Target, a four helix bundle protein from a Gemmatimonadaceae bacterium: MEIWQRAHAMAMDVHRASGRMRGATHVSLRNQLVRAAMSVPTNIVEGRAQRTEPDFRRFLGYAVASLDEVEYHLIVARDIKAMKDPDFRSLLAQVTLIRKQTHALIKKLKPAATSQKSR

Starting antibody Fv, with heavy (HC) and light (LC) chains each numbered sequentially: VH: EVQLLESGPELVRLGASVKVSCKASGYTFSYFEIYWVKQSHGKSLEWIGYIDFYYGDASYNQKFKGKATLTVDKSSSTAFMHLNSLTSEDSAVYYCARFRDGTGGTNSKAYWGQGTSVTVSS VL: DIVMTQAAPSVPVTPGESVSISCRSSKSVESIFGNNLLYWFLQRPGQSPQLLIYRASNRASGVPDRFSGSGSGTAFTLRISKVEAEDVGVYYCMQGLQTPFTFGGGTKLDVK

The predicted pose of the binder on its target:
Amino acid sequence: MEIWQRAHAMAMDVHRASGRMRGATHVSLRNQLVRAAMSVPTNIVEGRAQRTEPDFRRFLGYAVASLDEVEYHLIVARDIKAMKDPDFRSLLAQVTLIRKQTHALIKKLKPAATSQKSR
Amino acid sequence: EVQLLESGPELVRLGASVKVSCKASGYTFSYFEIYWVKQSHGKSLEWIGYIDFYYGDASYNQKFKGKATLTVDKSSSTAFMHLNSLTSEDSAVYYCARFRDGTGGTNSKAYWGQGTSVTVSS
Amino acid sequence: DIVMTQAAPSVPVTPGESVSISCRSSKSVESIFGNNLLYWFLQRPGQSPQLLIYRASNRASGVPDRFSGSGSGTAFTLRISKVEAEDVGVYYCMQGLQTPFTFGGGTKLDVK
């Protein structure tokens, strides 16, 4: 399960980068960033455990929303200089790739079948 | 902040159809869903289904299959619920809601429209 | 479908008292990571529902800390300490583990 492996690795990289966000003024931002980053792989695994493809899609949607939050927190961290540019660029690239792959998986999963009639 | 604005009250005849709109505004994530909920007078809430704005795909509570049809217009950020073949049991307030939950520490948020009263008369 | 039961249809309370509202599910609402996908909403008279508690025990943004949730698996409790007059309304539990999402029947808090 490649998207989970990438999401897990991204969460670990966020953990490492957050250790470089030292200082009392950054504690809240750091905690929110780490929490959002962990939510991505967690929702992917929860979704895979679902009994139906629509419910799997729903949890993948939660993972996408968490990726949006990670990106927002990364931008804030860069802008207030809590995170250095190499860490920011590396993490943003990972977030972007995982988002793209997660959307690709969502597109392959069936929503509820009866209303799929086209057009 | 996200807001959901529903269309106004509807008084409709038995056997007719009605279409309720739900316009989303404010900050939205790249992927989100609009949930539809029915509340008959003095009764609890019933989940009708949801539709996502990204793909336009709907999922229904089996109880409402054939009764309700959910669609979206992405360009206007508006979700629609169409109810057909109305009976007195369809008289209710209908809410649209954006329900999103994250696992693993993301704060959960829910946004509700103001409700659309549908009254079915003979 | 997971059936959500709120045994008490109403609870009278005096401002300043504490109250507990119970909710039971017919099946566990616990996810594989131990998250209980159980939510509490308040619907004040004439208003739309509002989220109070998500994942059984977490307060939503802006909700006073006199509201707290507890429980796991199939049994859940919403506690309101030091009830205020503005807490009047109907409290609903909901499960979000699997579709269709389902609500309890509601518990009206009648603040005297």

All structures and outcomes described here are computational predictions rather than measurements.

## Trial 1: HC 106

If the binder takes on HC p.Thr106Tyr, its engagement with the target will likely be preserved. In CDR-H3, threonine hydrogen-bonds to target Glu69. Tyrosine bonds to Glu69 through its backbone and also reaches target Gln32, Arg35 and His73. Losses elsewhere, including the hydrogen bond from HC Thr103 to target Asn43, may offset this reach. The parent is retained.

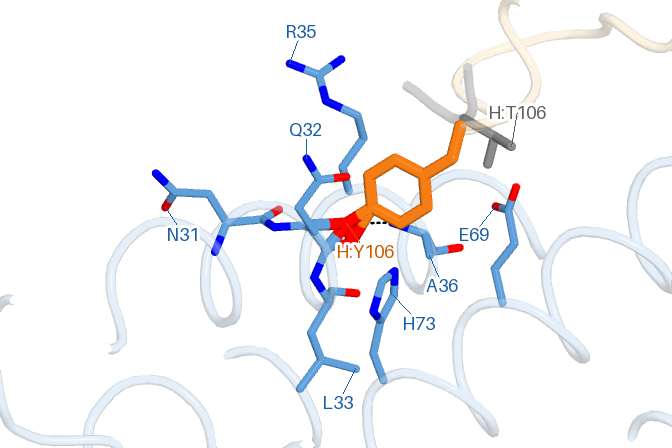
HC p.Thr106Tyr, with the old side chain gray, the new one orange, and target residues including Gln32, Arg35, Glu69 and His73 blue. These views use one predicted model apiece and draw its polar contacts as dashes; the discussion ignores those that don't recur across predictions.

## Trial 2: HC 104

HC p.Gly104Leu is predicted to make no difference to binding. This CDR-H3 glycine grazes target Ser39, and leucine, despite its bulk, only brushes target Arg35, Ser39 and Thr42. It apparently buries too little surface to matter and is not kept.

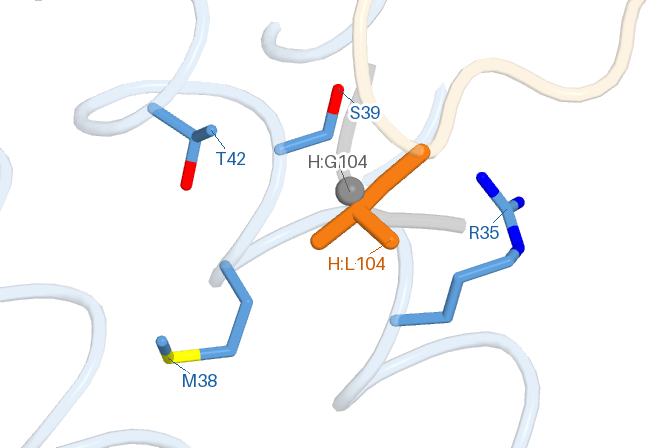
HC p.Gly104Leu with target Arg35, Met38, Ser39 and Thr42.

## Trial 3: LC 37

Grafting LC p.Leu37Arg onto the parent improves its predicted grip on the target. In CDR-L1, leucine rests against target Phe59. Arginine preserves that packing and adds a salt bridge to target Glu46, which also gains a hydrogen bond from HC Thr103. Pairing with this acid plausibly outweighs the contacts lost elsewhere, and the variant becomes the parent.

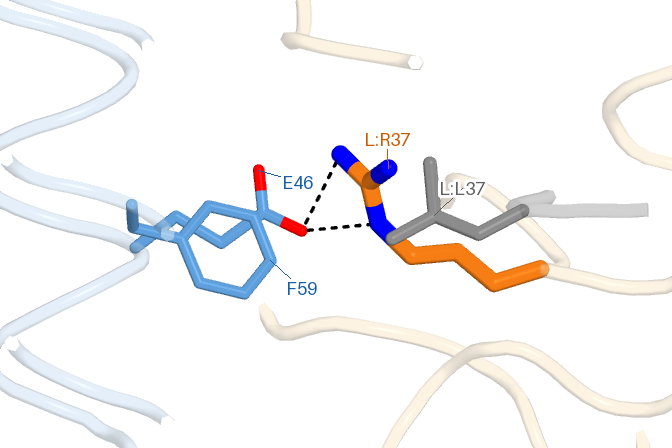
LC p.Leu37Arg with target Glu46 and Phe59.

## Trial 4: HC 52 and 55

If the binder takes on HC p.Asp52Ile and HC p.Tyr55Phe, its engagement will likely be impaired. Both lie in CDR-H2. Isoleucine forfeits the aspartate's salt bridge to target Arg57. Phenylalanine still lies against target Ile106 and Lys107 but, lacking the hydroxyl, loses the hydrogen bonds to target His103. Either polar loss could be responsible, and the pair is discarded.

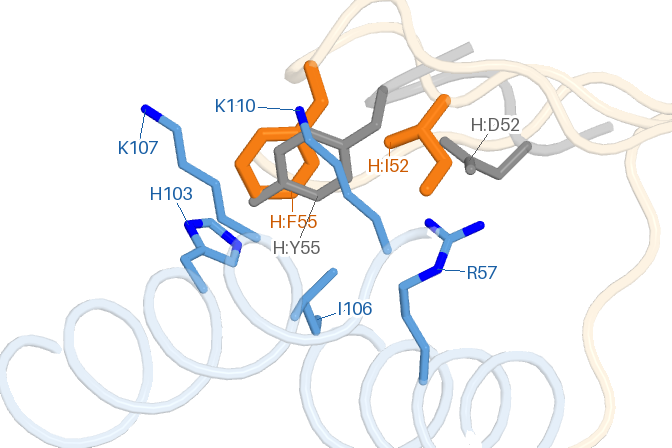
HC p.Asp52Ile and HC p.Tyr55Phe with target Arg57, His103, Ile106 and Lys107.

## Trial 5: HC 101 and LC 32

Combining HC p.Asp101Val with LC p.Ile32Val is expected to impair binding. HC position 101, in CDR-H3, makes only glancing contact before and after. In CDR-L1, isoleucine covers target Val45, Glu46 and Ala49, whereas the shorter valine retains only Ala49. The binder also shifts on the target, and HC Tyr55 and Thr103 lose hydrogen bonding. Neither substitution can be singled out, and neither is kept.

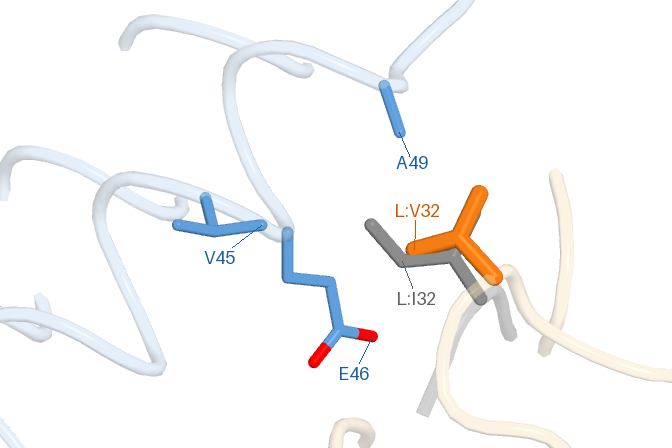
LC p.Ile32Val with target Val45, Glu46 and Ala49.

## Trial 6: HC 57 and LC 98

Grafting HC p.Asp57Phe and LC p.Gln98His onto the parent is predicted to tighten its grip. In CDR-H2, aspartate forms salt bridges with target Arg57 and Lys110. Phenylalanine instead lies across target Arg57, Lys107, Lys110 and Pro111, whose aliphatic portions may suit an aromatic ring. In CDR-L3, histidine replaces a marginal glutamine contact with a hydrogen bond to target Gln50. Their contributions are not separated, and both are carried forward.

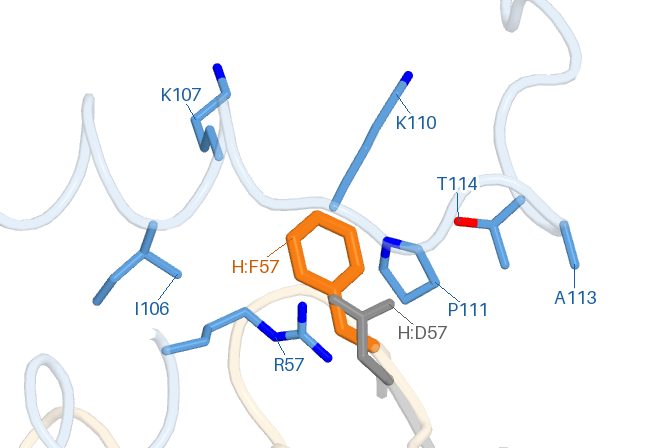
HC p.Asp57Phe with target Arg57, Lys107, Lys110 and Pro111.

## Trial 7: HC 50 and LC 35

With HC p.Tyr50Gln and LC p.Asn35Arg, engagement will likely be preserved. Glutamine in CDR-H2 loses the tyrosine's hydrogen bond to the backbone of target Pro54. In CDR-L1, asparagine skims target Glu46, while arginine finds no lasting partner. A new salt bridge between HC Arg100 and target Glu69 may compensate. The parent stands.

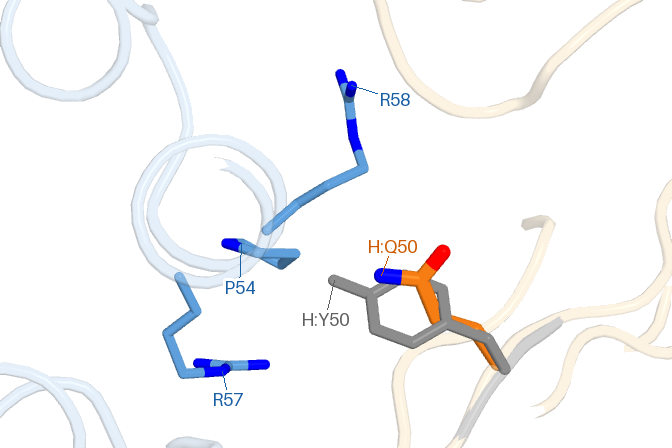
HC p.Tyr50Gln with target Pro54, Arg57 and Arg58.

## Trial 8: LC 33

LC p.Phe33Asn leaves predicted binding unchanged. The CDR-L1 phenylalanine covers target Thr42, Val45 and Glu46. Asparagine packs only against Thr42 but hydrogen-bonds to its backbone and to Glu46, suggesting an even trade of nonpolar for polar contact. It is not adopted.

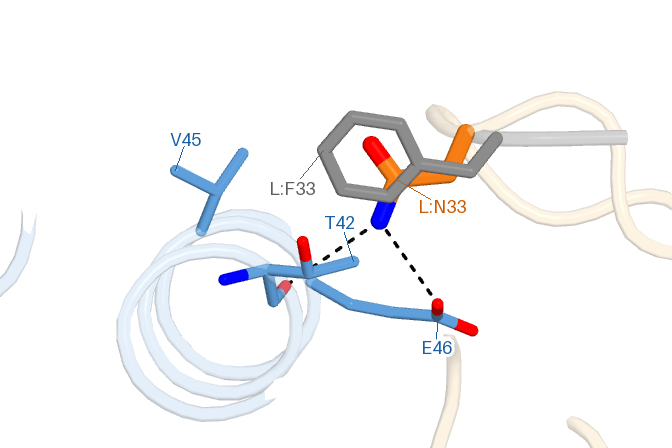
LC p.Phe33Asn with target Thr42, Val45 and Glu46.

## Trial 9: HC 31 and 105

Adding HC p.Tyr31Ser and HC p.Gly105Asp to the parent leaves its modelled grip unchanged. Serine in CDR-H1 gives up the tyrosine's packing against target Gly61, His103 and Ile106. In CDR-H3, aspartate replaces a scarcely engaged glycine and places a negative charge near target Glu69. Both look unfavorable, so the contacts do not explain the tolerance. Neither is kept.

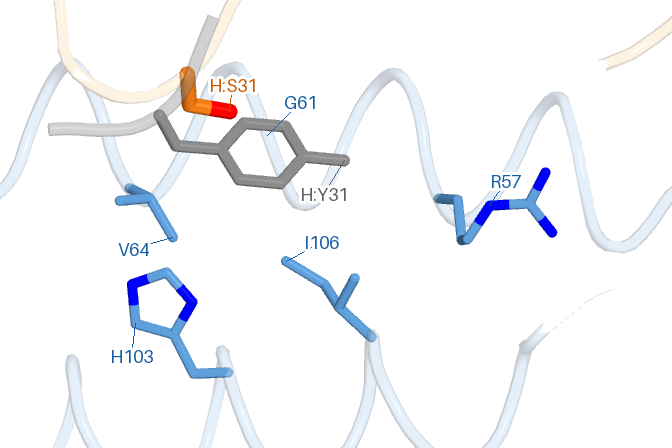
HC p.Tyr31Ser with target Gly61, Val64, His103 and Ile106.

## Trial 10: HC 102

If the binder acquires HC p.Gly102Leu, its engagement will likely stay the same. The CDR-H3 glycine only grazes target Asn43 and Tyr62, while leucine settles against target Tyr62, Ala65 and Ser66. Why this added packing brings no gain is unclear. The parent is retained.

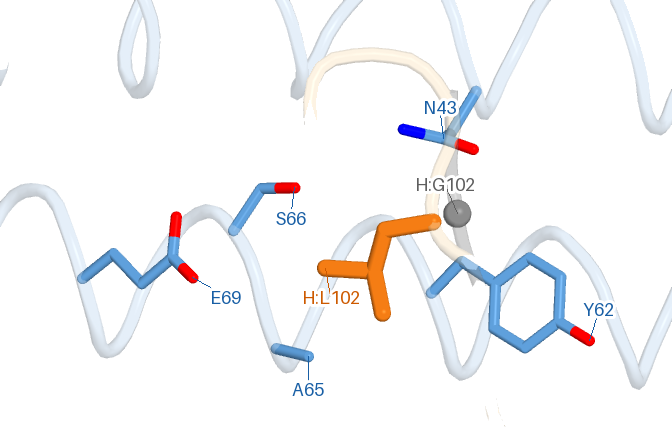
HC p.Gly102Leu with target Asn43, Tyr62, Ala65 and Ser66.

## Trial 11: HC 57 and LC 101

HC p.Phe57Val together with LC p.Phe101Trp is predicted to weaken binding. Valine keeps contact with target Lys110 and Pro111 but no longer packs against Arg57 or Lys107. In CDR-L3, tryptophan rests on target Arg58, as phenylalanine does. Reduced coverage at HC position 57 is a plausible cause, although a cost from the bulkier tryptophan is not excluded. Both are discarded.

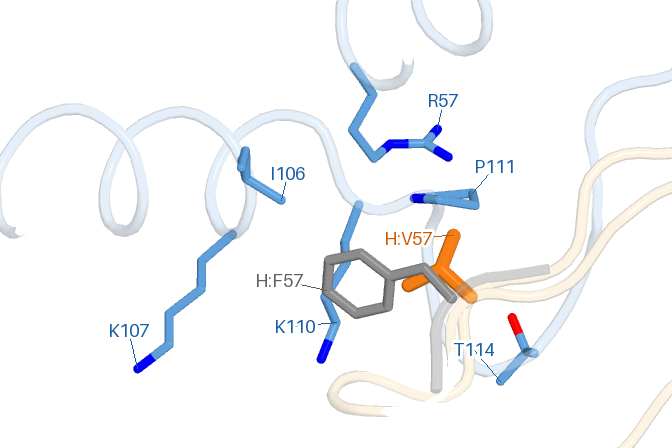
HC p.Phe57Val with target Arg57, Lys107, Lys110 and Pro111.

## Trial 12: HC 29 and 35

Grafting HC p.Phe29Trp and HC p.Tyr35Leu onto the parent is expected to leave its grip unchanged. In CDR-H1, phenylalanine lies against target Ala65 and Glu69, and tyrosine brushes target Arg58 and Tyr62. Neither replacement maintains contact. New interactions of HC Tyr50 with target Arg58 and HC Gly104 with target Ser39 may balance the loss. The parent stands.

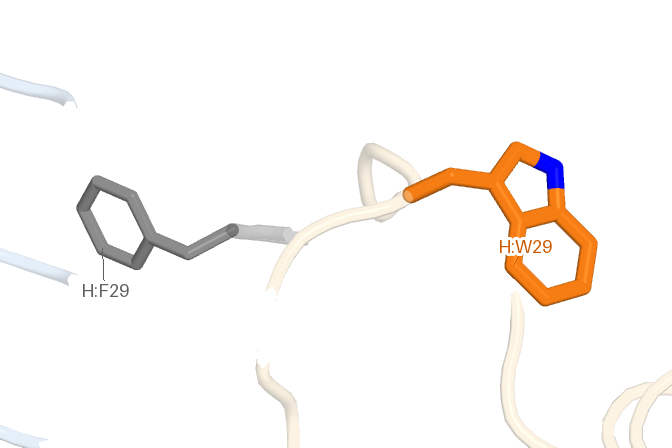
HC p.Phe29Trp, with the old binder superimposed on the new pose and no target residue near enough to draw.

## Trial 13: HC 101

If the binder takes on HC p.Asp101Glu, its engagement will likely be impaired. Glutamate keeps the charge but is a methylene longer, and it presses against target Tyr62, which aspartate only skims. Neighboring HC Arg100 loses its packing against target Tyr62 and Ala65, suggesting that the new contact displaces a more useful one. The substitution is dropped.

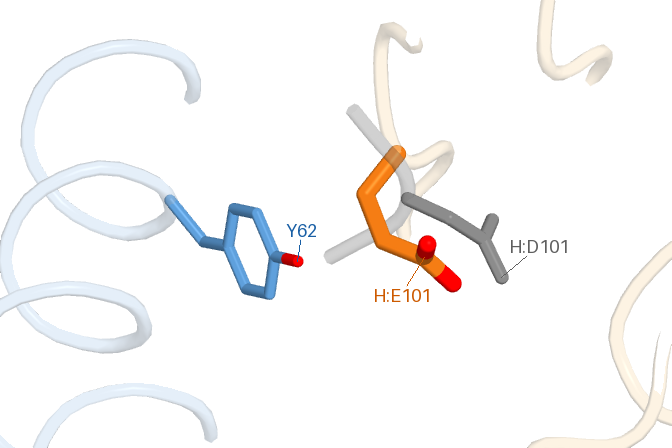
HC p.Asp101Glu with target Tyr62.

## Trial 14: HC 100

HC p.Arg100Tyr is predicted to improve binding. At this CDR-H3 position, both residues lie against target Tyr62 and Ala65, and elsewhere the backbone hydrogen bond from LC Gly96 to target Arg58 is lost. The contacts alone do not explain the gain, though a rigid ring may fit this uncharged patch better than a flexible cation. The substitution is kept.

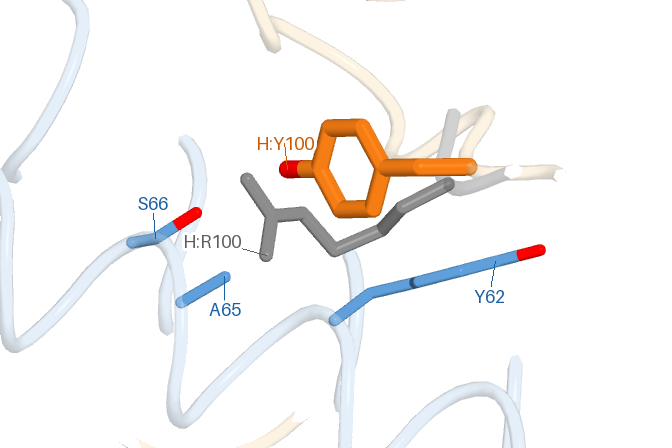
HC p.Arg100Tyr with target Tyr62, Ala65 and Ser66.

## Final design

The best design carries HC p.Asp57Phe, HC p.Arg100Tyr, LC p.Leu37Arg and LC p.Gln98His. It is predicted to bind far better than the starting Fv, and its interface is modelled with confidence.

Final sequence: VH: EVQLLESGPELVRLGASVKVSCKASGYTFSYFEIYWVKQSHGKSLEWIGYIDFYYGFASYNQKFKGKATLTVDKSSSTAFMHLNSLTSEDSAVYYCARFYDGTGGTNSKAYWGQGTSVTVSS VL: DIVMTQAAPSVPVTPGESVSISCRSSKSVESIFGNNRLYWFLQRPGQSPQLLIYRASNRASGVPDRFSGSGSGTAFTLRISKVEAEDVGVYYCMQGLHTPFTFGGGTKLDVK

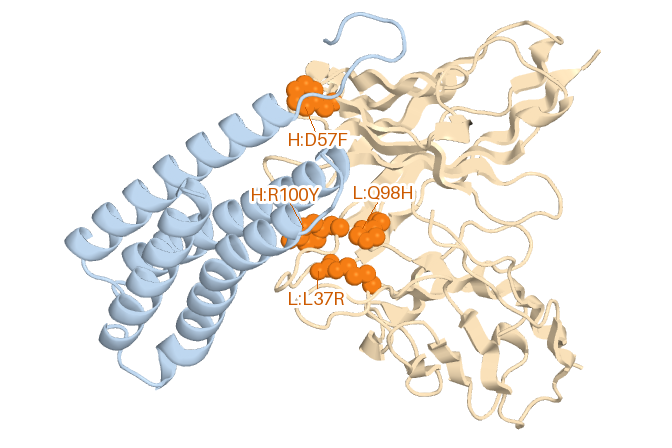
The final complex, with the target pale blue, the binder pale orange and side chains that differ from the start as orange spheres.

## What the predictions favor

The clearest preferences, each from a single substitution, are arginine at LC 37, which pairs with target Glu46 while covering Phe59, and tyrosine at HC 100 against target Tyr62 and Ala65. Phenylalanine at HC 57, spanning the target's basic patch around Arg57 and Lys107, is favored jointly with histidine at LC 98, which bonds to target Gln50.

Paired substitutions suggest, less directly, keeping an acid at HC 52, a tyrosine at HC 55 to bond with target His103, and isoleucine at LC 32 over target Val45 and Ala49. LC 33 accepts either aromatic packing or a hydrogen-bonding amide.

The predictions disfavor lengthening HC Asp101 to glutamate, as well as the combinations that shrink HC Phe57 or LC Ile32 to valine. Extra bulk at HC 102, 104 or 106 is tolerated but brings no predicted gain in binding, even where it adds contact.